A tyrosine, with its broad ring and polar tip, sits in a loop on the surface of an archaeal L-threonylcarbamoyladenylate synthase. It belongs to a patch of loops and helices that serves here as the target site for a 63-residue minibinder with three helices. All the structures and outcomes that follow come from computation, not from experiment.

The target sequence: MISITEARKEIQNGRIVVYPTDTVWGMGCDPFNQTAVEKLFQVKGKEEDGLSIMLNHSSIIGDYCDVNQAAEKIIKEFLPGPITLILRSKRTFAKGVTRDGNIAVRIPSNRTALELAKESPVITTSVNKHNSEIVKSMDEAILTFGSQCVYLDGEKPMGIESTIIDLTQDKPEIKRIGALYSSILEGIIEF

The starting binder: MIAEQAMEAGFDLELLLKQYKAYRRKWKKQLENGEITYDEFVQKQGEVARRLVEEHIEKYRRQ

Predicted complex (target, then binder):
């Protein structure tokens, strides 16, 4: 296990870090480092989508993404929290981070994750090999990835994936049913 | 674990989310009123989410 200070340095050095989120265990690297992102896909085994960026606070989302009125309401109501927002990107990330100019954004309710992303965005994606179940523990992550990753422990996840909502179009669209699903539906109806 | 897998295992996802929503609403008001910090809000949400999931899994195993 490494410290948060060490984990931030590993991200800066293009390494892959496994860390807890509020939902499930996450793994990631520097979203601006092309070699690191390519290594992440290689380590997972040719998965080419499902990446998100993790941010430390909602106040900086507008630096990376377009934020429309619907997004502002969802952000205010549900972040930090177990929701993933698909937004239009305003930045150039490494290839594979955006899809058709859009990017998935998380601000987890997990202090360890937020501390990891304190100084810059960090990629977050589920901890699993391609077509395998998401790991349920740090020990399982270590068994799966060994020396290919470094490991930052902390407050354990709840074990339920985030709800994913697409906010890039005129009407919000649920892309994945997960945590807080019914609350998110209530919020959408009020728009 | 995805919501579909949780429901297939007999997990009462709707009850879990209702309980979580109630806790979140309480702490969000406390955060807005300055009664707790951002770090405390983040910690409380993570802790309760994990606890509720563990309690629901334990209840399922006993049935």
């Amino acid at each position: 296990m490494i410290s948060i200070t060490e984990a931030r340095k590993e991200i800066q050095n293009g390494r892959i870090v496994v860390y807890p989120t509020d939902t499930v265990w996450g793994m990631g690297c520097d979203p601006f480092n092309q070699t690191a992102v390519e290594k992440l896909f290689q380590v997972k085994g040719k998965e080419e989508d499902g990446l998100s960026i993790m941010l430390n606070h909602s106040s900086i989302i507008g630096d990376y993404c377009d934020v429309n009125q619907a997004a502002e309401k969802i952000i205010k109501e549900f972040l930090p929290g177990p929701i993933t927002l698909i937004l239009r990107s305003k930045r150039t990330f490494a290839k594979g981070v955006t899809r058709d100019g859009n990017i998935a954004v998380r601000i987890p309710s997990n202090r360890t994750a937020l501390e990891l992303a304190k100084e810059s965005p960090v990629i977050t994606t589920s901890v699993n090999k391609h077509n395998s179940e998401i790991v349920k523990s740090m020990d399982e992550a270590i068994l799966t990835f060994g020396s290919q990753c470094v490991y930052l422990d902390g407050e354990k996840p709840m074990g339920i994936e985030s709800t994913i909502i697409d906010l890039t179009q005129d009407k919000p669209e649920i892309k994945r049913i997960g945590a807080l699903y019914s609350s998110i539906l209530e919020g959408i109806i009020e728009f | 674990m995805i919501a579909e897998q949780a429901m297939e295992a007999g997990f009462d996802l709707e009850l879990l989310l209702k309980q979580y929503k109630a806790y979140r609403r309480k702490w969000k008001k406390q955060l807005e009123n300055g009664e707790i910090t951002y770090d405390e809000f983040v910690q409380k949400q993570g802790e309760v989410a994990r606890r509720l999931v563990e309690e629901h899994i334990e209840k399922y195993r006993r049935q």

Each step mutates the binder and is compared with the best design so far. The first puts arginine in place of Lys28, in the second helix. The starting design cannot be placed reliably on the target, so the lysine has no known partners. When arginine is introduced, the predicted complex is essentially no different. The placement stays uncertain, and the starting design is retained.

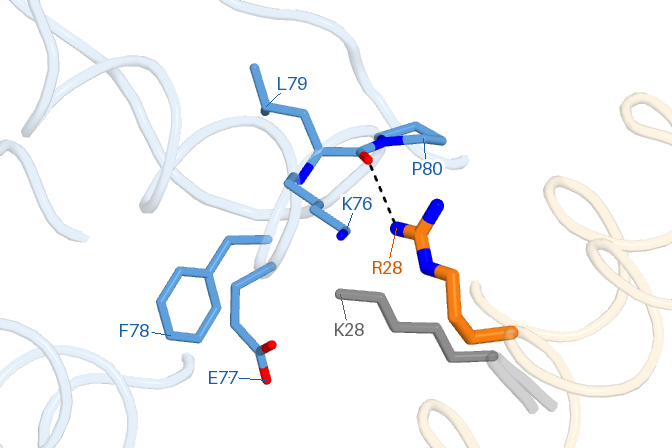
Arginine in place of Lys28, with the old side chain in gray, the new one in orange and target residues Lys76 to Pro80 in blue. The close-ups each come from a single predicted structure, whose polar contacts are dashed; the text counts only contacts that most of the models share.

Step two tries leucine in place of Lys21, also in the second helix and also without known partners. The predicted outcome, compared with the start, is a large gain. The binder now settles into a defined position, with Leu21 against the target's Phe78 and Ile184. These greasy side chains probably welcome a leucine far more than a charged lysine. The mutation is kept.

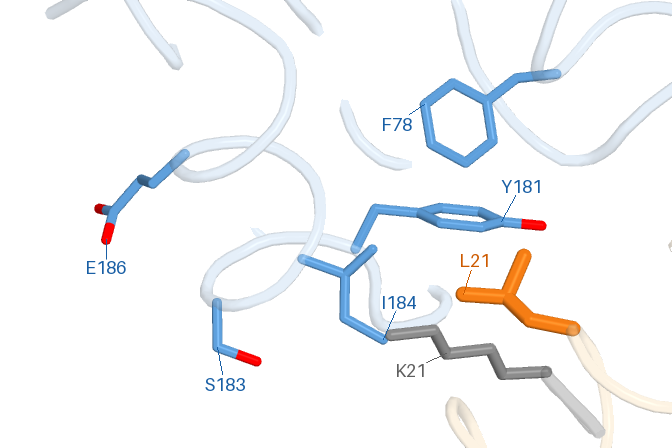
Leucine in place of Lys21, with target residues including Phe78 and Ile184.

Next comes aspartate in place of Phe41, a third-helix residue that rests on the target's Pro80. For this variant, we'd expect binding to be far weaker than that of the best design so far. The binder loses its defined position. Aromatic rings stack well on proline, and a small, charged aspartate is likely a poor substitute. Phe41 stays.

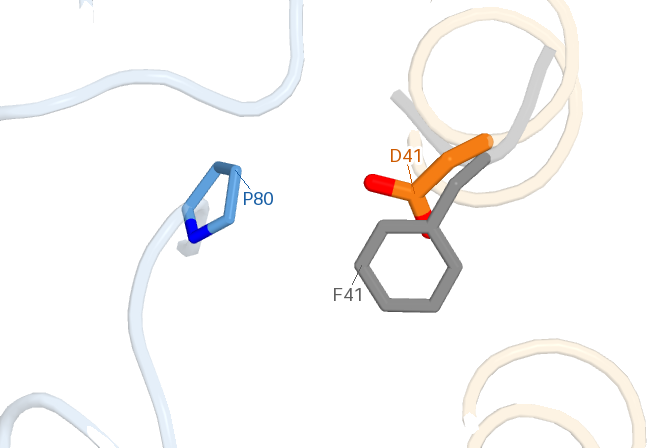
Aspartate in place of Phe41, overlaid on the earlier design's pose beside the target's Pro80.

Step four puts leucine in place of Gln45, which grazes the target's Ser109 from the third helix. Predicted affinity turns out higher. Leu45 sits snugly against Ser109 and the binder's Tyr20 meets the target's Leu180, although a salt bridge and a hydrogen bond disappear elsewhere. Leucine favors helices and is easier to bury than glutamine, which may explain the gain. It is carried forward.

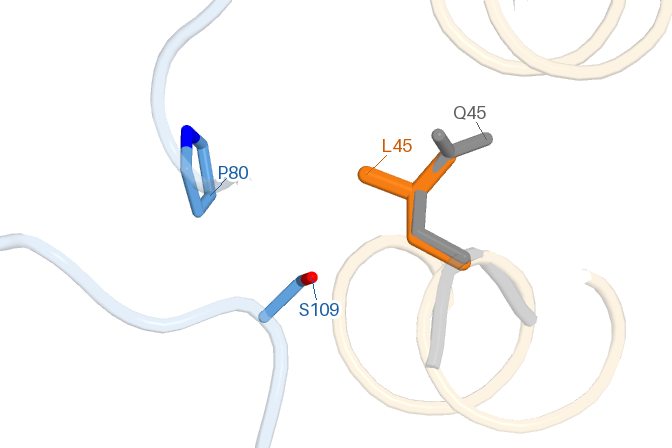
Leucine in place of Gln45, with the target's Pro80 and Ser109.

Step five pairs alanine in place of Met1 with serine in place of Leu13. Met1, in the opening loop, shares a backbone hydrogen bond with the target's Gly159, while Leu13, in the second helix, brushes the target's Ile160, Gly178 and Tyr181. With both introduced, the modelled complex is about as tight as before. Ser13 hydrogen-bonds to the backbone of Tyr181 and touches the target's Ser182, but Ala1 has no lasting partner. Gains and losses seem to cancel, and neither mutation is kept.

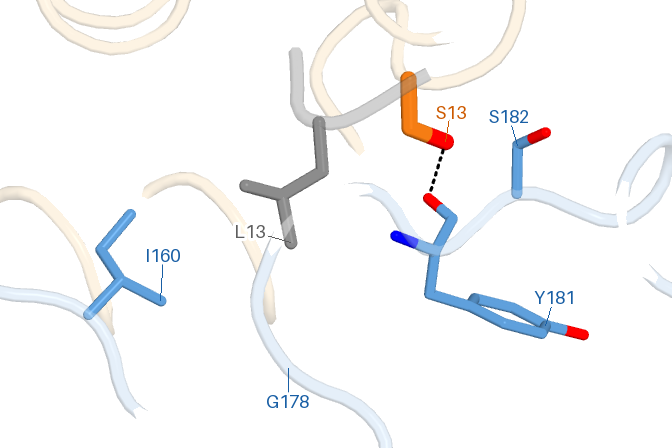
Serine in place of Leu13, with the target's Ile160, Gly178, Tyr181 and Ser182.

Step six combines lysine in place of Arg24 with tyrosine in place of Gly46. From the second helix, Arg24 lies against the target's Phe78 and hydrogen-bonds to the target backbone at Glu77, Leu79 and Pro80. Gly46, in the third helix, just reaches the target's Ser109. The predicted outcome is a large loss.

The contacts don't readily explain it: Lys24 preserves those hydrogen bonds, and Tyr46 engages the target's Glu155 and Lys156. The bulky ring may shift the binder, or lysine may fit less well than arginine, but the effects cannot be separated. Both mutations are dropped.

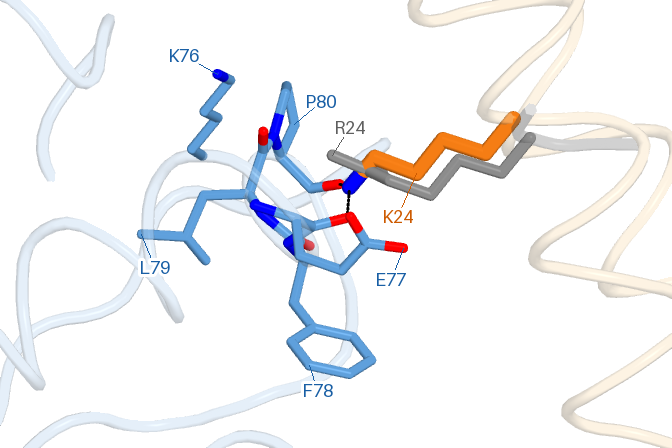
Lysine in place of Arg24, with target residues Lys76 to Pro80.

Step seven tries serine in place of Gly46, at that same light contact with the target's Ser109. We'd expect this variant to bind more weakly than the best design so far. Ser46 only skims the target's Ser109 and Glu155. Together with the tyrosine variant, this suggests that a side chain here hinders the helix's approach. Glycine stays.

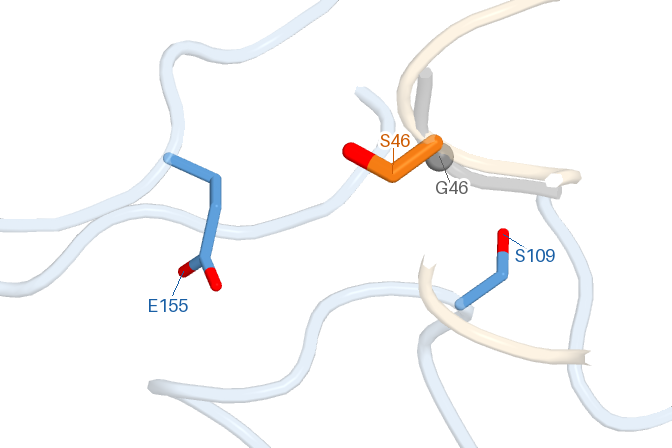
Serine in place of Gly46, with the target's Ser109 and Glu155.

Also in the third helix, step eight puts lysine in place of Gln43, which lightly touches the target's Glu155. Computed affinity turns out about unchanged. Lys43 lies against the target's Arg111, where repulsion between positive charges may offset the added contact. The mutation is set aside.

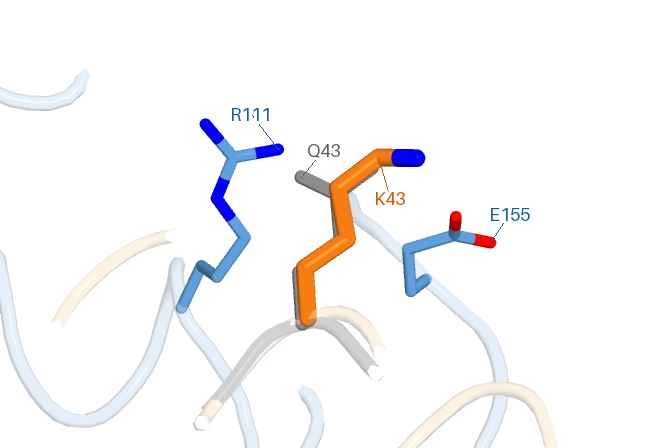
Lysine in place of Gln43, with the target's Arg111 and Glu155.

Step nine brings threonine in place of Ile2 and glycine in place of Leu17. Ile2, in the opening loop, grazes the target's Glu161, while Leu17, in the second helix, presses on the target's Leu180, Tyr181 and Ser182. When the pair is introduced, the predicted complex is tighter.

Both new residues make only faint contact, but the binder's Glu14 gains a hydrogen bond to the target backbone at Ser183, and its Met1 meets the target's Ile160. Removing bulk may let neighboring residues settle better, though neither mutation can be credited alone. Both are carried forward.

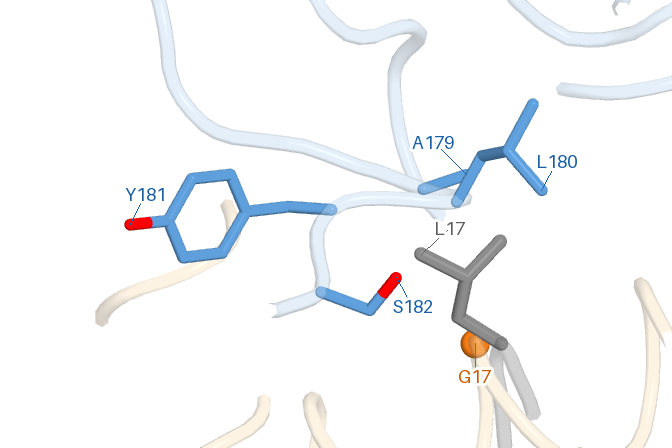
Glycine in place of Leu17, with target residues Ala179 to Ser182.

Step ten puts glycine in place of Asp39, a third-helix residue that forms a salt bridge with the target's Arg111. Against the best design so far, the predicted outcome is a wash. Gly39 hardly reaches Arg111, so the bridge seems to contribute little, as is common where water competes for the charges. Asp39 remains.

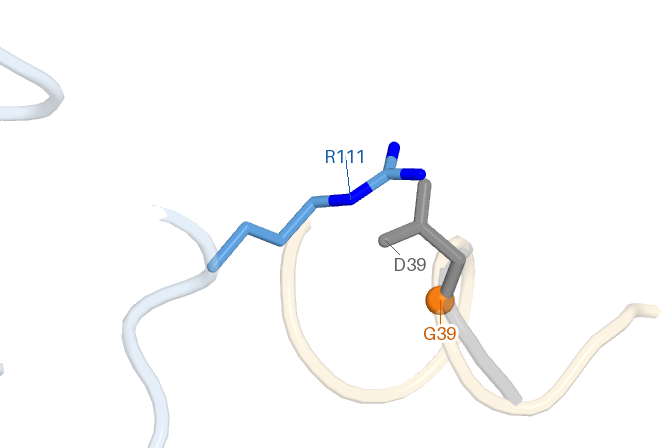
Glycine in place of Asp39, with the target's Arg111.

Step eleven tries glutamine in place of Asp39, again replacing the partner of the target's Arg111. We'd expect binding on par with the best design so far. Gln39 hydrogen-bonds to the target's Glu115 instead. With acidic, neutral and absent side chains faring alike, the position looks tolerant, and the design is left as it was.

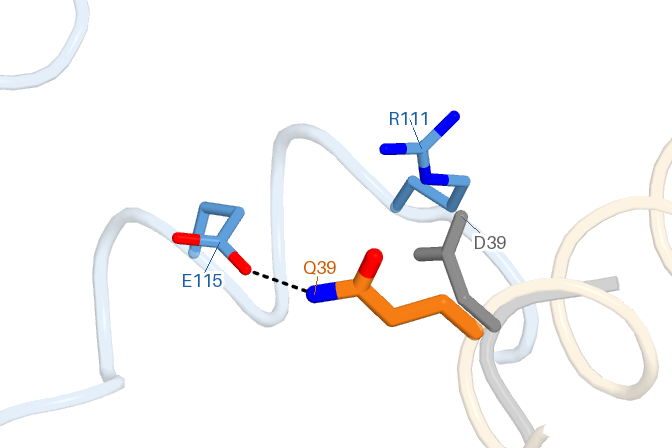
Glutamine in place of Asp39, with the target's Arg111 and Glu115.

Step twelve has valine in place of Phe11 and phenylalanine in place of Leu16. Phe11, in the loop after the first helix, rests on the target's Ile160, which Leu16 brushes from the second helix. Predicted affinity turns out higher.

Val11 holds on to Ile160, and Phe16 settles against the target's Ala179. The binder's Ala3, Ala6 and Leu13 also gain contacts, while its Met1 and Glu14 give some up. Moving the aromatic bulk plausibly improves the fit against these target loops. The gain belongs to the pair, and both are kept.

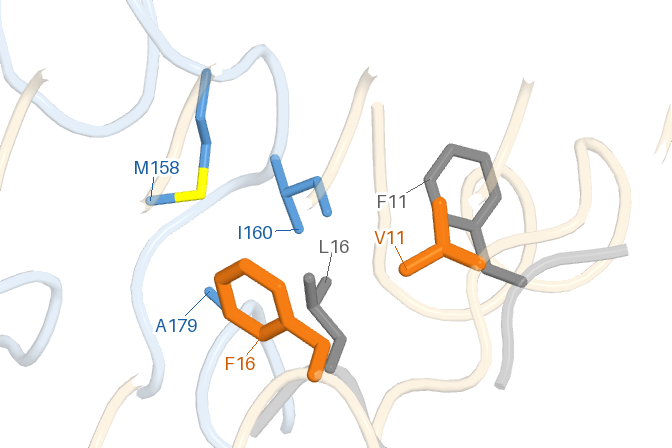
Phenylalanine in place of Leu16 and valine in place of Phe11, with the target's Met158, Ile160 and Ala179.

Step thirteen puts glutamine in place of Met7 and arginine in place of Gln43. Met7, in the first helix, leans on the target's Tyr181, and Gln43 now rests against the target's Arg111. With these introduced, the modelled complex is much the same. Gln7 makes looser contact with Tyr181, and Arg43 sets a like charge against Arg111. A salt bridge from the binder's Asp39 to that target arginine may help compensate. Neither mutation is adopted.

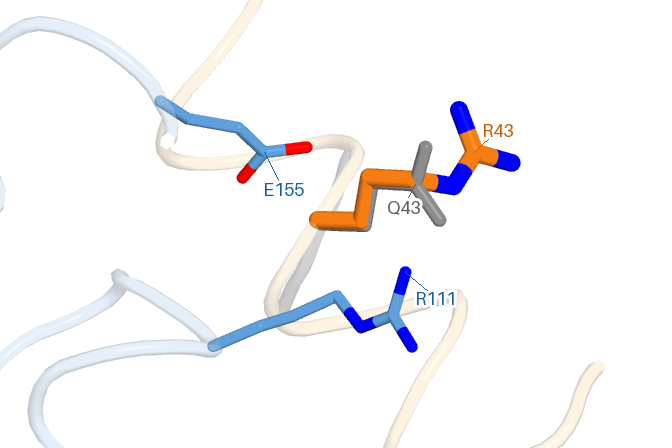
Arginine in place of Gln43, with the target's Arg111 and Glu155.

Step fourteen tries glutamine in place of Lys28, which in this design hydrogen-bonds to the target backbone at Lys76. The predicted outcome is neither gain nor loss. Gln28 finds no consistent partner, suggesting that the bond is dispensable. Lys28 is retained.

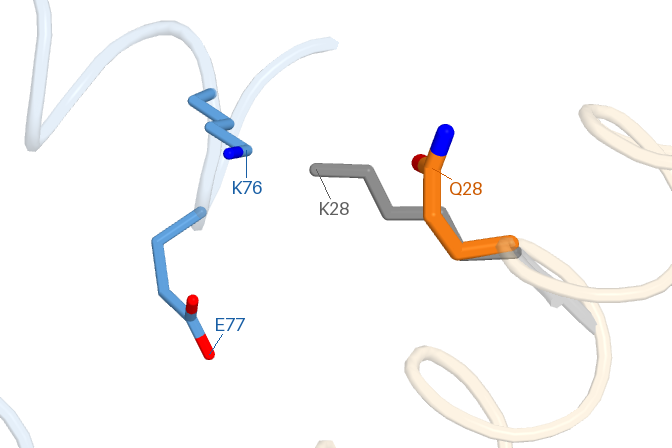
Glutamine in place of Lys28, with the target's Lys76 and Glu77.

Step fifteen puts methionine in place of both Tyr38 and Leu45, in the third helix. Tyr38 lies against the target's His57 and Pro80, and Leu45 against its Ser109. For this variant, we'd expect binding similar to that of the best design so far. Both methionines touch those partners more lightly, while the binder's Val42 reaches Pro80 and its Gln5 hydrogen-bonds to the target's Glu133, perhaps making up the difference. Tyr38 and Leu45 stay.

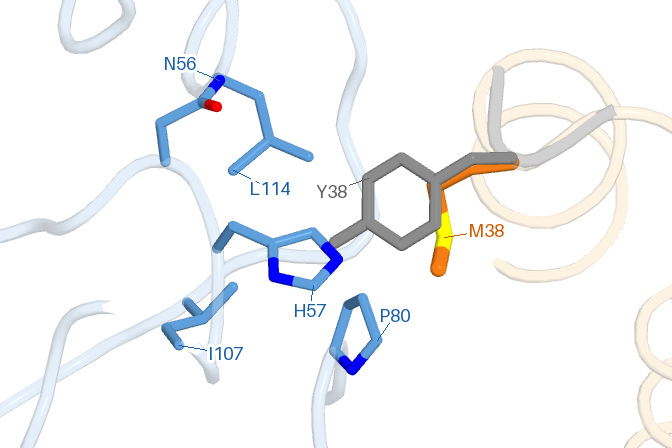
Methionine in place of Tyr38, with target residues including His57 and Pro80.

Step sixteen puts leucine in place of Ala6, a first-helix residue nestled against the target's Ile160. Predicted affinity turns out lower. Leu6 still meets Ile160, but the binder's Met1 loses its backbone hydrogen bonds to the target's Gly159 and Glu161, and its Ala3 leaves the target's Gly178. The larger side chain probably props this end of the binder away from the surface. Ala6 stays.

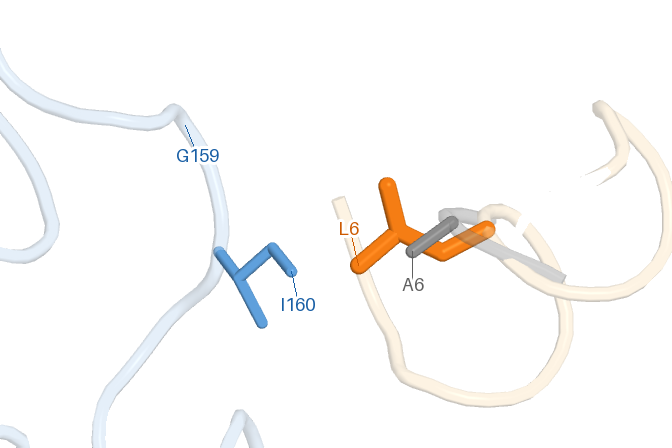
Leucine in place of Ala6, with the target's Gly159 and Ile160.

The best design overall is the one from step twelve, which is predicted to bind far better than the start. It differs from the start by carrying Thr2, Val11, Phe16, Gly17, Leu21 and Leu45.

Its sequence: MTAEQAMEAGVDLELFGKQYLAYRRKWKKQLENGEITYDEFVQKLGEVARRLVEEHIEKYRRQ

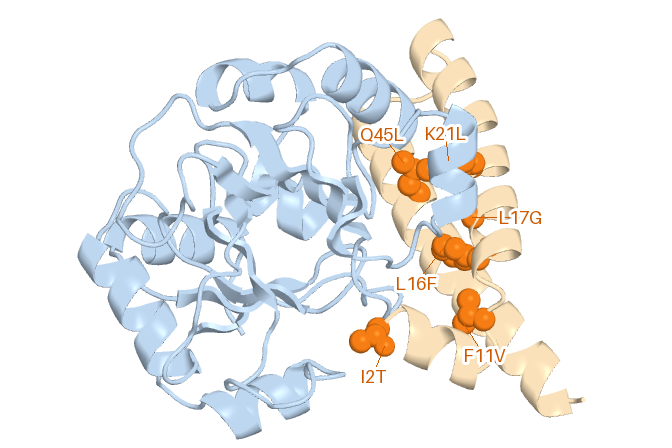
The whole final complex, with the target in pale blue, the binder in pale orange and the side chains that differ from the start as orange spheres.

Above all, the predictions favor hydrophobic anchors on the binder: leucine at position 21 for the target's Phe78 and Ile184, and phenylalanine at 41 for its Pro80. A nonpolar side chain at 45 suits the contact with the target's Ser109. The binder's Val11 and Phe16 are favored as a pair against the target's Ile160 and Ala179, and its Thr2 and Gly17 are likewise favored together. The best design also hydrogen-bonds to the target backbone through Met1 and Arg24, though neither is tested alone.

Binder positions 28, 39 and 43 appear tolerant, and changing their charge brings little predicted benefit. What the predictions discourage is charge at the anchors, 21 and 41, and added bulk at 6 and 46, where alanine and glycine seem to let the binder lie close to its target.